A nanobody against Fluviicola arsenate reductase

The surface covered by this nanobody lay on arsenate reductase (glutaredoxin) from Fluviicola, where a helix ran beside several strands and loops, presenting both hydrophobic and charged side chains. Binding was never measured; every structure and outcome here was computed.

Target sequence: MKTIIYHNNRCSKSREGLCILEDLGADVEIRDYLLVPPTYEELDGLLKLLKAKPLDIIRQKEEIFIEKYAGKTRTRKQWIQAMMKYPILIERPIVVRGDQAIVGRPPILIKELLDKK

Starting nanobody: QVQLVESGGGLVQPGGSLRLSCAASGFTSGFEDLNIMGWFRQAPGQGLEAVAAINYEGDRTYYADSVKGRFTISRDNSKNTLYLQMNSLRAEDTAVYYCAAGILFFSPDPGYYPYWGQGTLVTVSS

This is the structural model for those sequences.
């Protein structure tokens, strides 16, 4: 079974998450979401697996969020579209294994995900 | 919890046809959560081979080269059912056929499929 990590190599938590997966011997696939932004369907599926609303995984301290999105009401679809347009807004790492997903913050949650069946 | 149940296997002569069905149930939200479904097969003494795959909308399909033009994958989203129409069957199509379902990525790689049926045997013999 593959374990997918939505990874940003410039992020220390994302690097730590990848190291945990490699140390545990997981069959890891790196999803470079900044290079190839997620589709609507991919983000919609991620949110369902995470049992999260879009704002739960949007990095609201990012300059682009503050400039273009802060203080405005948006629909679920519009928030997903914002993450597609500006993938830097997506919280990382996100780890997916089978039908389960977590945001790896703190990174110990990644180990707990892999310990589940 | 998602469950997949195959049916429609059996004994058939070379050149014959079979239609496999896979009934899906146990969703938390709905059948659309199984964004990718596929058929895999394993012949005696062989590894697992991807046969065909289809996305929820039906506008993306995959077929192994060995089955192109003979097999057709389809899904009826109103009945939560995946189908494999197998025509012009050959002895080398003899295998246990598995229904599988995935959530995020369209791929023939079985590693992307968290949900599997128990399999149905197809025997192509004179």
């Amino acid at each position: 079974m593959k374990t997918i990590i939505y990874h940003n190599n410039r992020c220390s938590k994302s690097r730590e998450g990848l190291c945990i997966l490699e140390d545990l011997g997981a069959d890891v696939e790196i999803r470079d979401y900044l290079l190839v932004p997620p589709t609507y369907e991919e983000l919609d599926g991620l949110l369902k697996l995470l049992k999260a609303k879009p704002l739960d995984i949007i990095r609201q301290k990012e300059e682009i969020f503050i400039e273009k999105y802060a203080g405005k009401t948006r629909t679920r679809k519009q928030w997903i579209q914002a993450m597609m347009k500006y993938p830097i807004l997506i919280e990382r790492p996100i780890v997916v294994r089978g039908d389960q997903a977590i945001v790896g913050r703190p990174p110990i949650l990644i180990k707990e995900l892999l310990d589940k069946k | 919890q998602v469950q997949l149940v195959e049916s429609g296997g059996g004994l058939v002569q070379p050149g014959g046809s079979l239609r496999l069905s896979c009934a899906a149930s146990g969703f938390t939200s709905g059948f659309e959560d199984l964004n990718i479904m596929g058929w895999f097969r394993q012949a005696p003494g062989q590894g697992l081979e991807a046969v065909a795959a289809i996305n929820y909308e039906g506008d993306r399909t995959y077929y192994a080269d060995s089955v192109k033009g003979r097999f057709t994958i389809s899904r009826d989203n109103s009945k939560n059912t995946l189908y494999l129409q197998m025509n012009s069957l050959r002895a080398e199509d003899t295998a246990v056929y598995y229904c599988a379902a995935g959530i995020l990525f369209f791929s023939p790689d079985p590693g992307y499929y968290p949900y599997w049926g128990q399999g149905t045997l197809v025997t192509v013999s004179s």

The starting binder made its contacts mostly through its CDR3 loop, with a salt bridge from Asp33 in CDR1 to target Lys48. All swaps were in the binder, and each design was built on the running best.

Design 1 carried Phe105→Tyr/Tyr115→Lys in CDR3. Phe105 had rested against target Ile4 and Glu42, and Tyr115 had hydrogen-bonded to target Asp99. With these swaps, the binder appeared in the prediction to bind less tightly, and it could not be placed reliably. A partly buried hydroxyl or the loss of the Tyr115 ring could have been responsible.

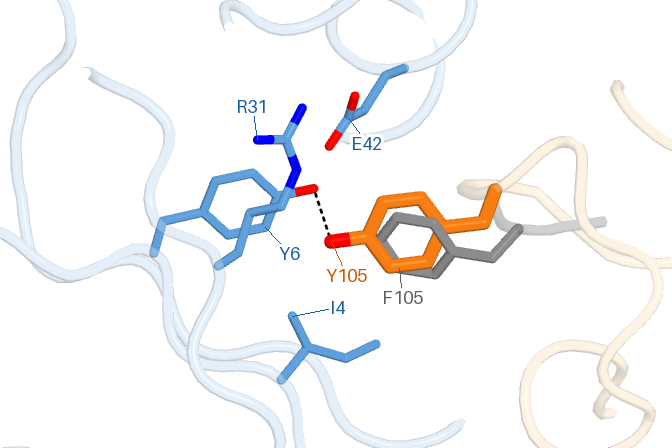
Phe105→Tyr near target Ile4, Tyr6 and Glu42, with the old side chain gray, the new one orange and target residues blue. In every panel, a dashed line is a polar contact in that particular model; only those that persist from model to model count as bonds in the text.

Design 2 made Asp109→Gln/Gly111→Tyr/Tyr112→Lys in CDR3. Asp109 had formed a salt bridge with target Lys2, Gly111 had bonded to that lysine's backbone, and Tyr112 had touched target Lys2, Ile4 and Glu29. For this variant, predicted binding deteriorated. Its position was uncertain, but removing an acid and adding a base near Lys2 plausibly spoiled the charge match.

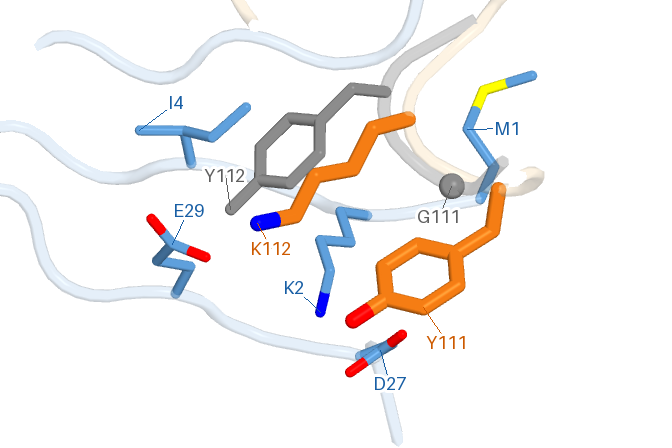
Tyr112→Lys and Gly111→Tyr overlaid on the earlier pose, near target Lys2, Ile4 and Glu29.

Design 3 tried Leu104→Ala/Phe105→Trp. Leu104 had lain against target Gly45, Leu49 and Val96, beside Phe105 on Ile4 and Glu42. The pair was expected to weaken binding, and no dependable complex emerged. Alanine may have left a gap, or tryptophan may have been too bulky.

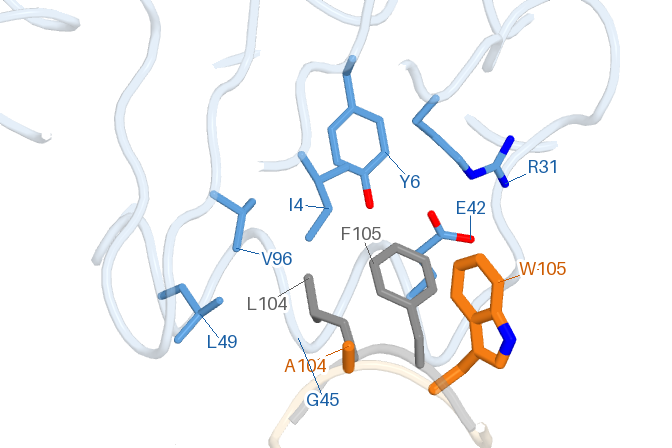
Leu104→Ala and Phe105→Trp overlaid on the earlier pose, near target Ile4, Glu42 and Leu49.

Design 4 combined Ile103→Leu/Leu104→Ile/Gly111→Ala. Ile103 had touched target Leu49 and Asp99, Leu104 the helix and Val96, and Gly111 the Lys2 backbone. With these swaps, the modelled binder appeared to hold less tightly. It had no trustworthy pose, so contacts could not explain which of these modest changes mattered.

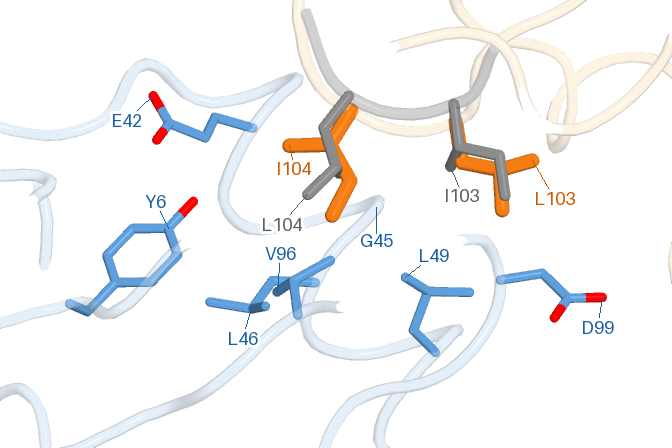
Ile103→Leu and Leu104→Ile near target Gly45, Leu49, Val96 and Asp99.

Design 5 isolated Asp109→Gln, at the salt bridge to target Lys2. For this variant, computed binding worsened, and the binder's placement was unresolved. Glutamine is polar but neutral, which suggested that the negative charge mattered, although its extra length might also have counted. The start remained the running best.

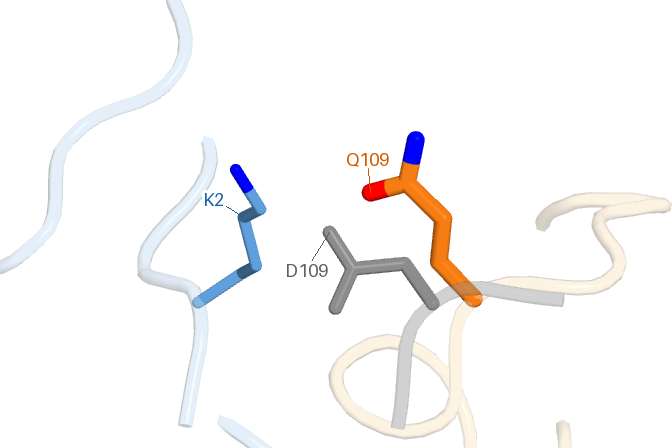
Asp109→Gln beside target Lys2.

Design 6 made Leu104→Met, where leucine had met target Gly45, Leu49 and Val96. The swap was expected to improve binding, and this became the running best. Methionine kept those partners and added target Tyr6, Glu42 and Leu46, while binder Arg60 gained a salt bridge to target Glu41. The flexible, unbranched chain probably reached farther between helix and strands.

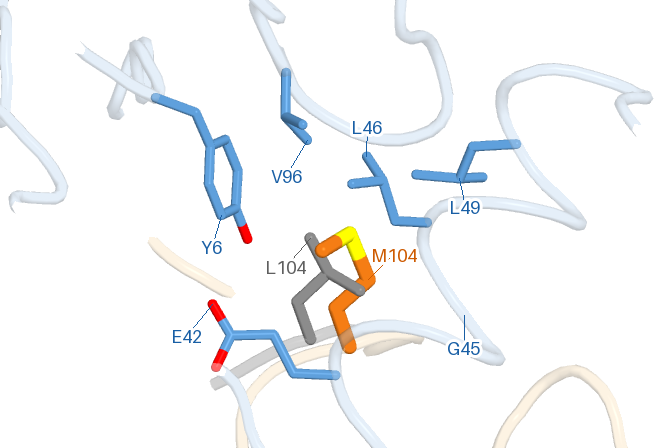
Leu104→Met among target Tyr6, Glu42, Leu46, Leu49 and Val96.

Design 7 introduced Ile103→Trp/Met104→Tyr. Ile103 had contacted target Gly45, Leu49 and Asp99, and Met104 had sat between helix and strands. With both swaps, the binder appeared in the model to bind far less tightly. No reliable pose resulted, perhaps because two large rings could not fit so close to the helix.

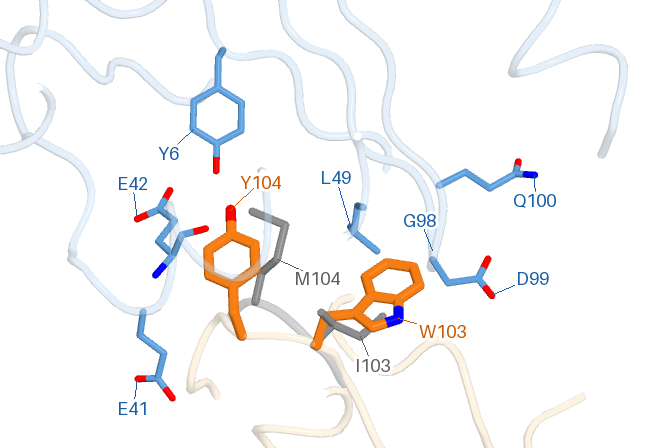
Ile103→Trp and Met104→Tyr overlaid on the earlier pose, near target Tyr6, Leu49 and Asp99.

Design 8 carried Gly30→Tyr/Ile103→Leu. Gly30 in CDR1 had no lasting partner, whereas Ile103 had touched target Gly45, Leu49 and Asp99. For this variant, predicted binding improved, and both swaps were kept. Tyr30 lay against target Lys51, and Leu103 retained Gly45 and Leu49. Binder Phe31 now met target Lys48, and binder Asn35 hydrogen-bonded to target Asp44 and Lys48. A broader hold on the helix likely helped, though neither swap was tested alone here.

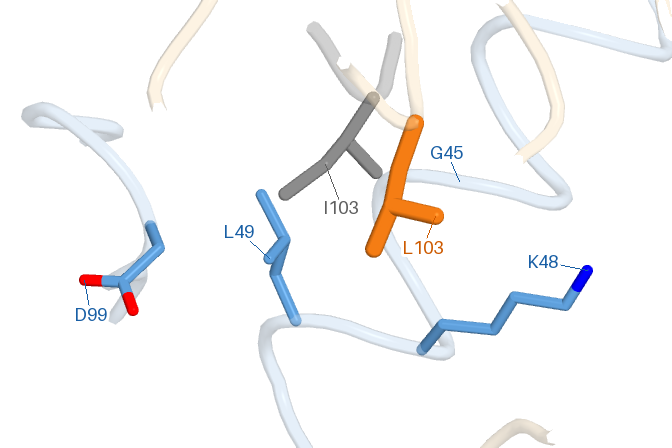
Ile103→Leu near target Gly45, Lys48, Leu49 and Asp99.

Design 9 made Phe31→Trp/Met104→Val. Phe31 had leaned on target Lys48, and Met104 on Tyr6, Gly45, Leu46, Leu49 and Val96. The pair was expected to weaken binding greatly, and the complex could not be modelled with confidence. The larger ring, the shorter chain or their combination might have disturbed the fit.

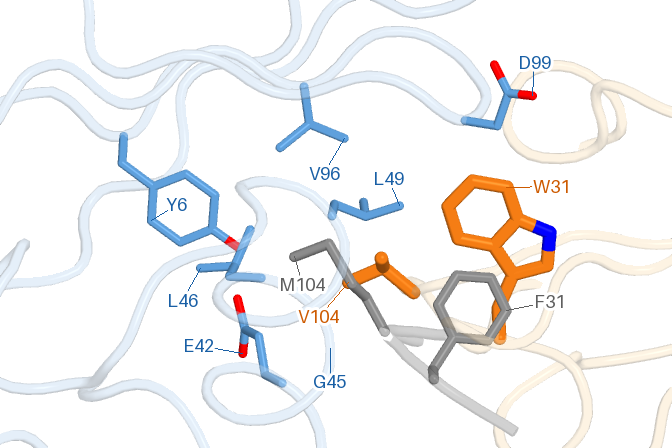
Phe31→Trp and Met104→Val, with target Tyr6, Leu46, Leu49 and Val96.

Design 10 combined Tyr56→Val/Gly102→Ala/Met104→Val. Neither Tyr56 in CDR2 nor Gly102 in CDR3 had made steady contact, and Met104 had the partners just described. With these swaps, the modelled binder appeared to bind more tightly and became the running best. Val104 touched target Glu42, Gly45 and Leu49, Val56 grazed Glu41, and Ala102 had no steady partner. Target Glu41 traded its salt bridge with binder Arg60 for a hydrogen bond with binder Asn55. Leu103 reached target Lys48, and Phe105 exchanged target Glu42 for Tyr6. Valine at 104 was thus acceptable in this setting, possibly because its companion swaps reseated the loops, which cast suspicion on Trp31 in design 9.

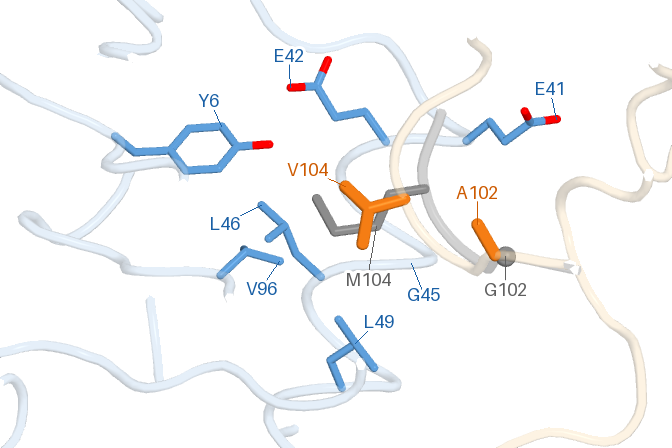
Met104→Val and Gly102→Ala near target Glu42, Gly45 and Leu49.

Design 11 tried Val56→Tyr/Leu103→Asp. Val56 had brushed target Glu41, and Leu103 had covered Gly45, Lys48 and Leu49. For this variant, computed binding deteriorated sharply, with no credible pose. Burying a carboxylate against Leu49 would probably have been costly even with Lys48 nearby, though the restored tyrosine may have contributed.

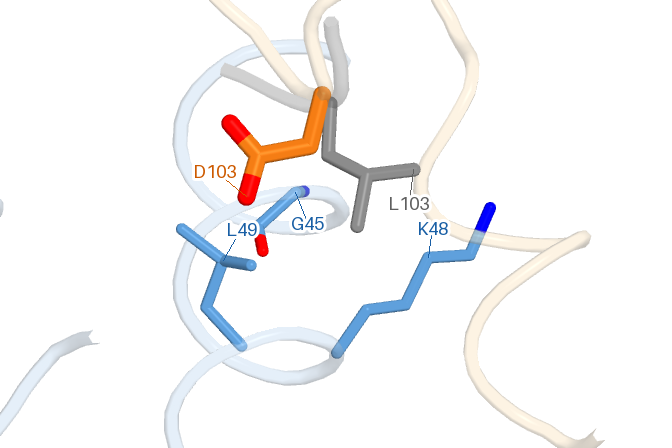
Leu103→Asp overlaid on the earlier pose, near target Gly45, Lys48 and Leu49.

Design 12 made Tyr30→Gly/Val56→Tyr/Leu103→Ile, at residues that had respectively met target Lys51, grazed Glu41 and covered the helix. These swaps were expected to weaken binding greatly. Gly30 and Tyr56 had no stable partners, Ile103 kept Gly45 and Leu49 but missed Lys48, and binder Phe31 and Asn35 lost their helix contacts. Hydrogen bonds from binder Gly111 to target Lys2 and binder Tyr115 to target Asp99 returned, but apparently could not offset the looser hold on the helix.

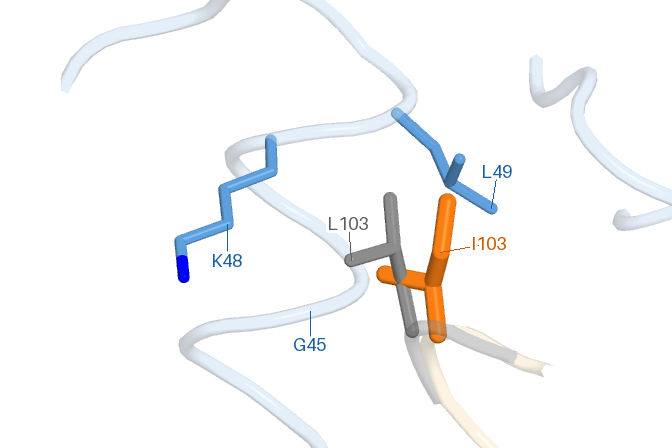
Leu103→Ile beside target Gly45, Lys48 and Leu49.

Design 13 carried Glu32→Ser/Leu103→Met. Glu32 in CDR1 had made no steady contact, and Leu103 had touched target Gly45, Lys48 and Leu49. With this pair, the binder appeared in the prediction to bind more tightly and became the running best. Met103 lay on Lys48 and Leu49, while Ser32 stayed unengaged. Binder Tyr115 regained its hydrogen bond to target Asp99, and binder Asn35 lost its bond to Lys48. Methionine may have followed the helix surface better, but the contacts did not clearly explain the gain.

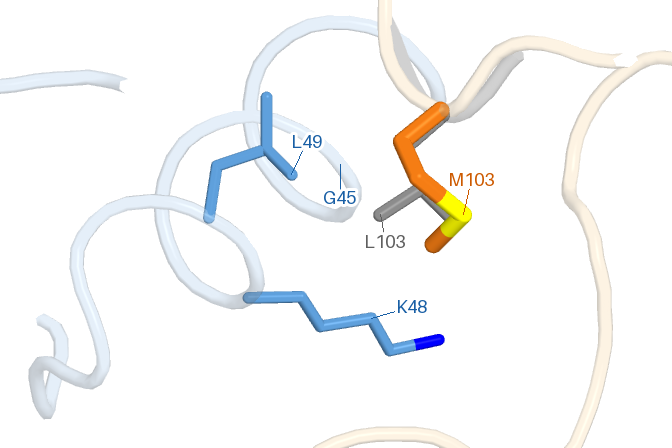
Leu103→Met beside target Gly45, Lys48 and Leu49.

Design 14 made Met103→Ile/Ser107→Thr. Met103 had rested on target Lys48 and Leu49, and Ser107 in CDR3 had no regular partner. For this variant, predicted binding fell steeply. Yet Ile103 kept both contacts and added Gly45, Thr107 remained unengaged, and binder Asn35 regained its bond to Lys48. Binder Tyr112 stopped packing against target Glu29, which hardly explained so large a drop. Both new residues branch at the beta carbon and may have strained the loop.

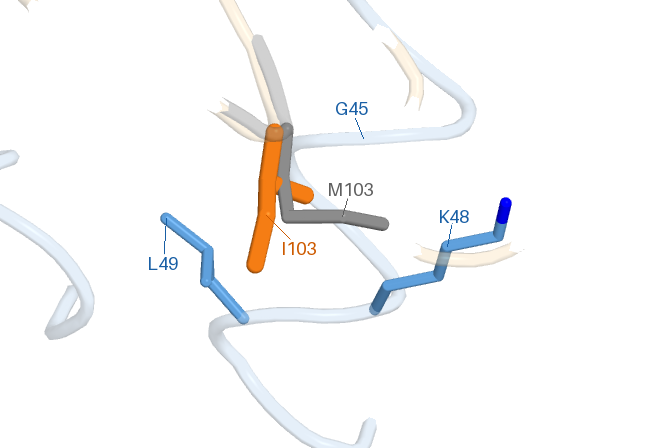
Met103→Ile beside target Gly45, Lys48 and Leu49.

Design 15 isolated Tyr30→Gly, where the ring had lain on target Lys51. The swap was expected to weaken binding. Gly30 made no lasting contact, binder Phe31 left target Lys48, and binder Asn35 lost target Asp44, although binder Asp33 recovered its salt bridge to Lys48. The tyrosine therefore seemed to hold its CDR1 neighbours against the helix.

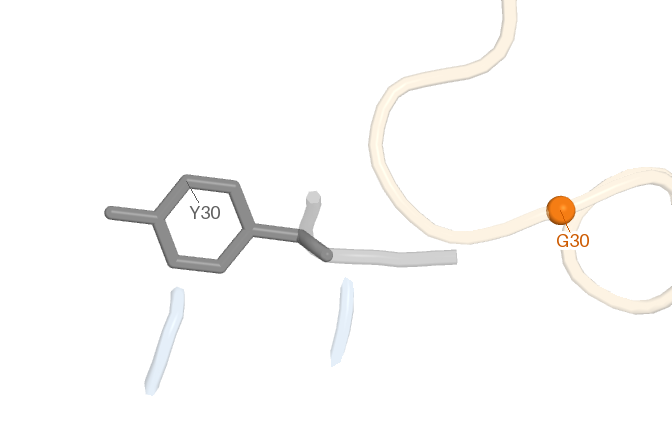
Tyr30→Gly, with the earlier binder overlaid on the new pose.

The overall best was design 13, predicted to bind far better than the start, from which it differed by Gly30→Tyr/Glu32→Ser/Tyr56→Val/Gly102→Ala/Ile103→Met/Leu104→Val.

Final nanobody: QVQLVESGGGLVQPGGSLRLSCAASGFTSYFSDLNIMGWFRQAPGQGLEAVAAINVEGDRTYYADSVKGRFTISRDNSKNTLYLQMNSLRAEDTAVYYCAAAMVFFSPDPGYYPYWGQGTLVTVSS

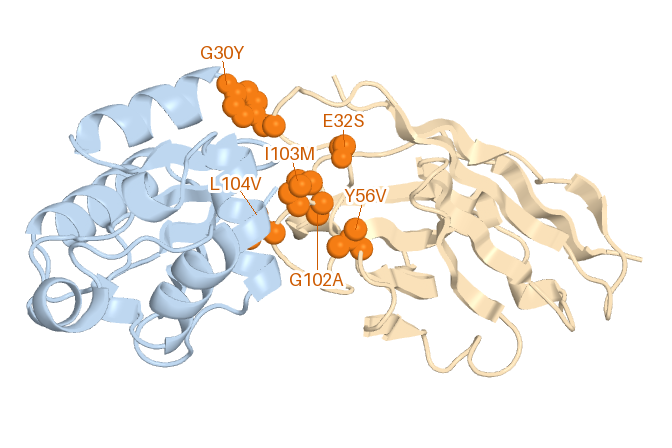
The final complex, with the target pale blue, the binder pale orange and side chains that differ from the start as orange spheres.

The predictions favored a hydrophobic CDR3 centre: Met103 on target Lys48 and Leu49, an aliphatic residue at 104 over Gly45 and Leu49 (methionine or valine, depending on the accompanying swaps), and Phe105 against Ile4, Tyr6, Glu42 and Val96. In CDR1 they favored aromatic Tyr30 and Phe31 along target Lys51 and Lys48. Polar pairs completed the rim, with binder Asn35, Asn55, Tyr112 and Tyr115 hydrogen-bonding to target Asp44, Glu41, Glu29 and Asp99 respectively, and an acid at 109 meeting target Lys2. Single swaps argued against neutralizing 109 or returning 30 to glycine. Combined swaps argued, less conclusively, against aspartate or isoleucine at 103, larger rings at 31 and 103 to 105, and lysine in place of the tyrosines at 112 and 115.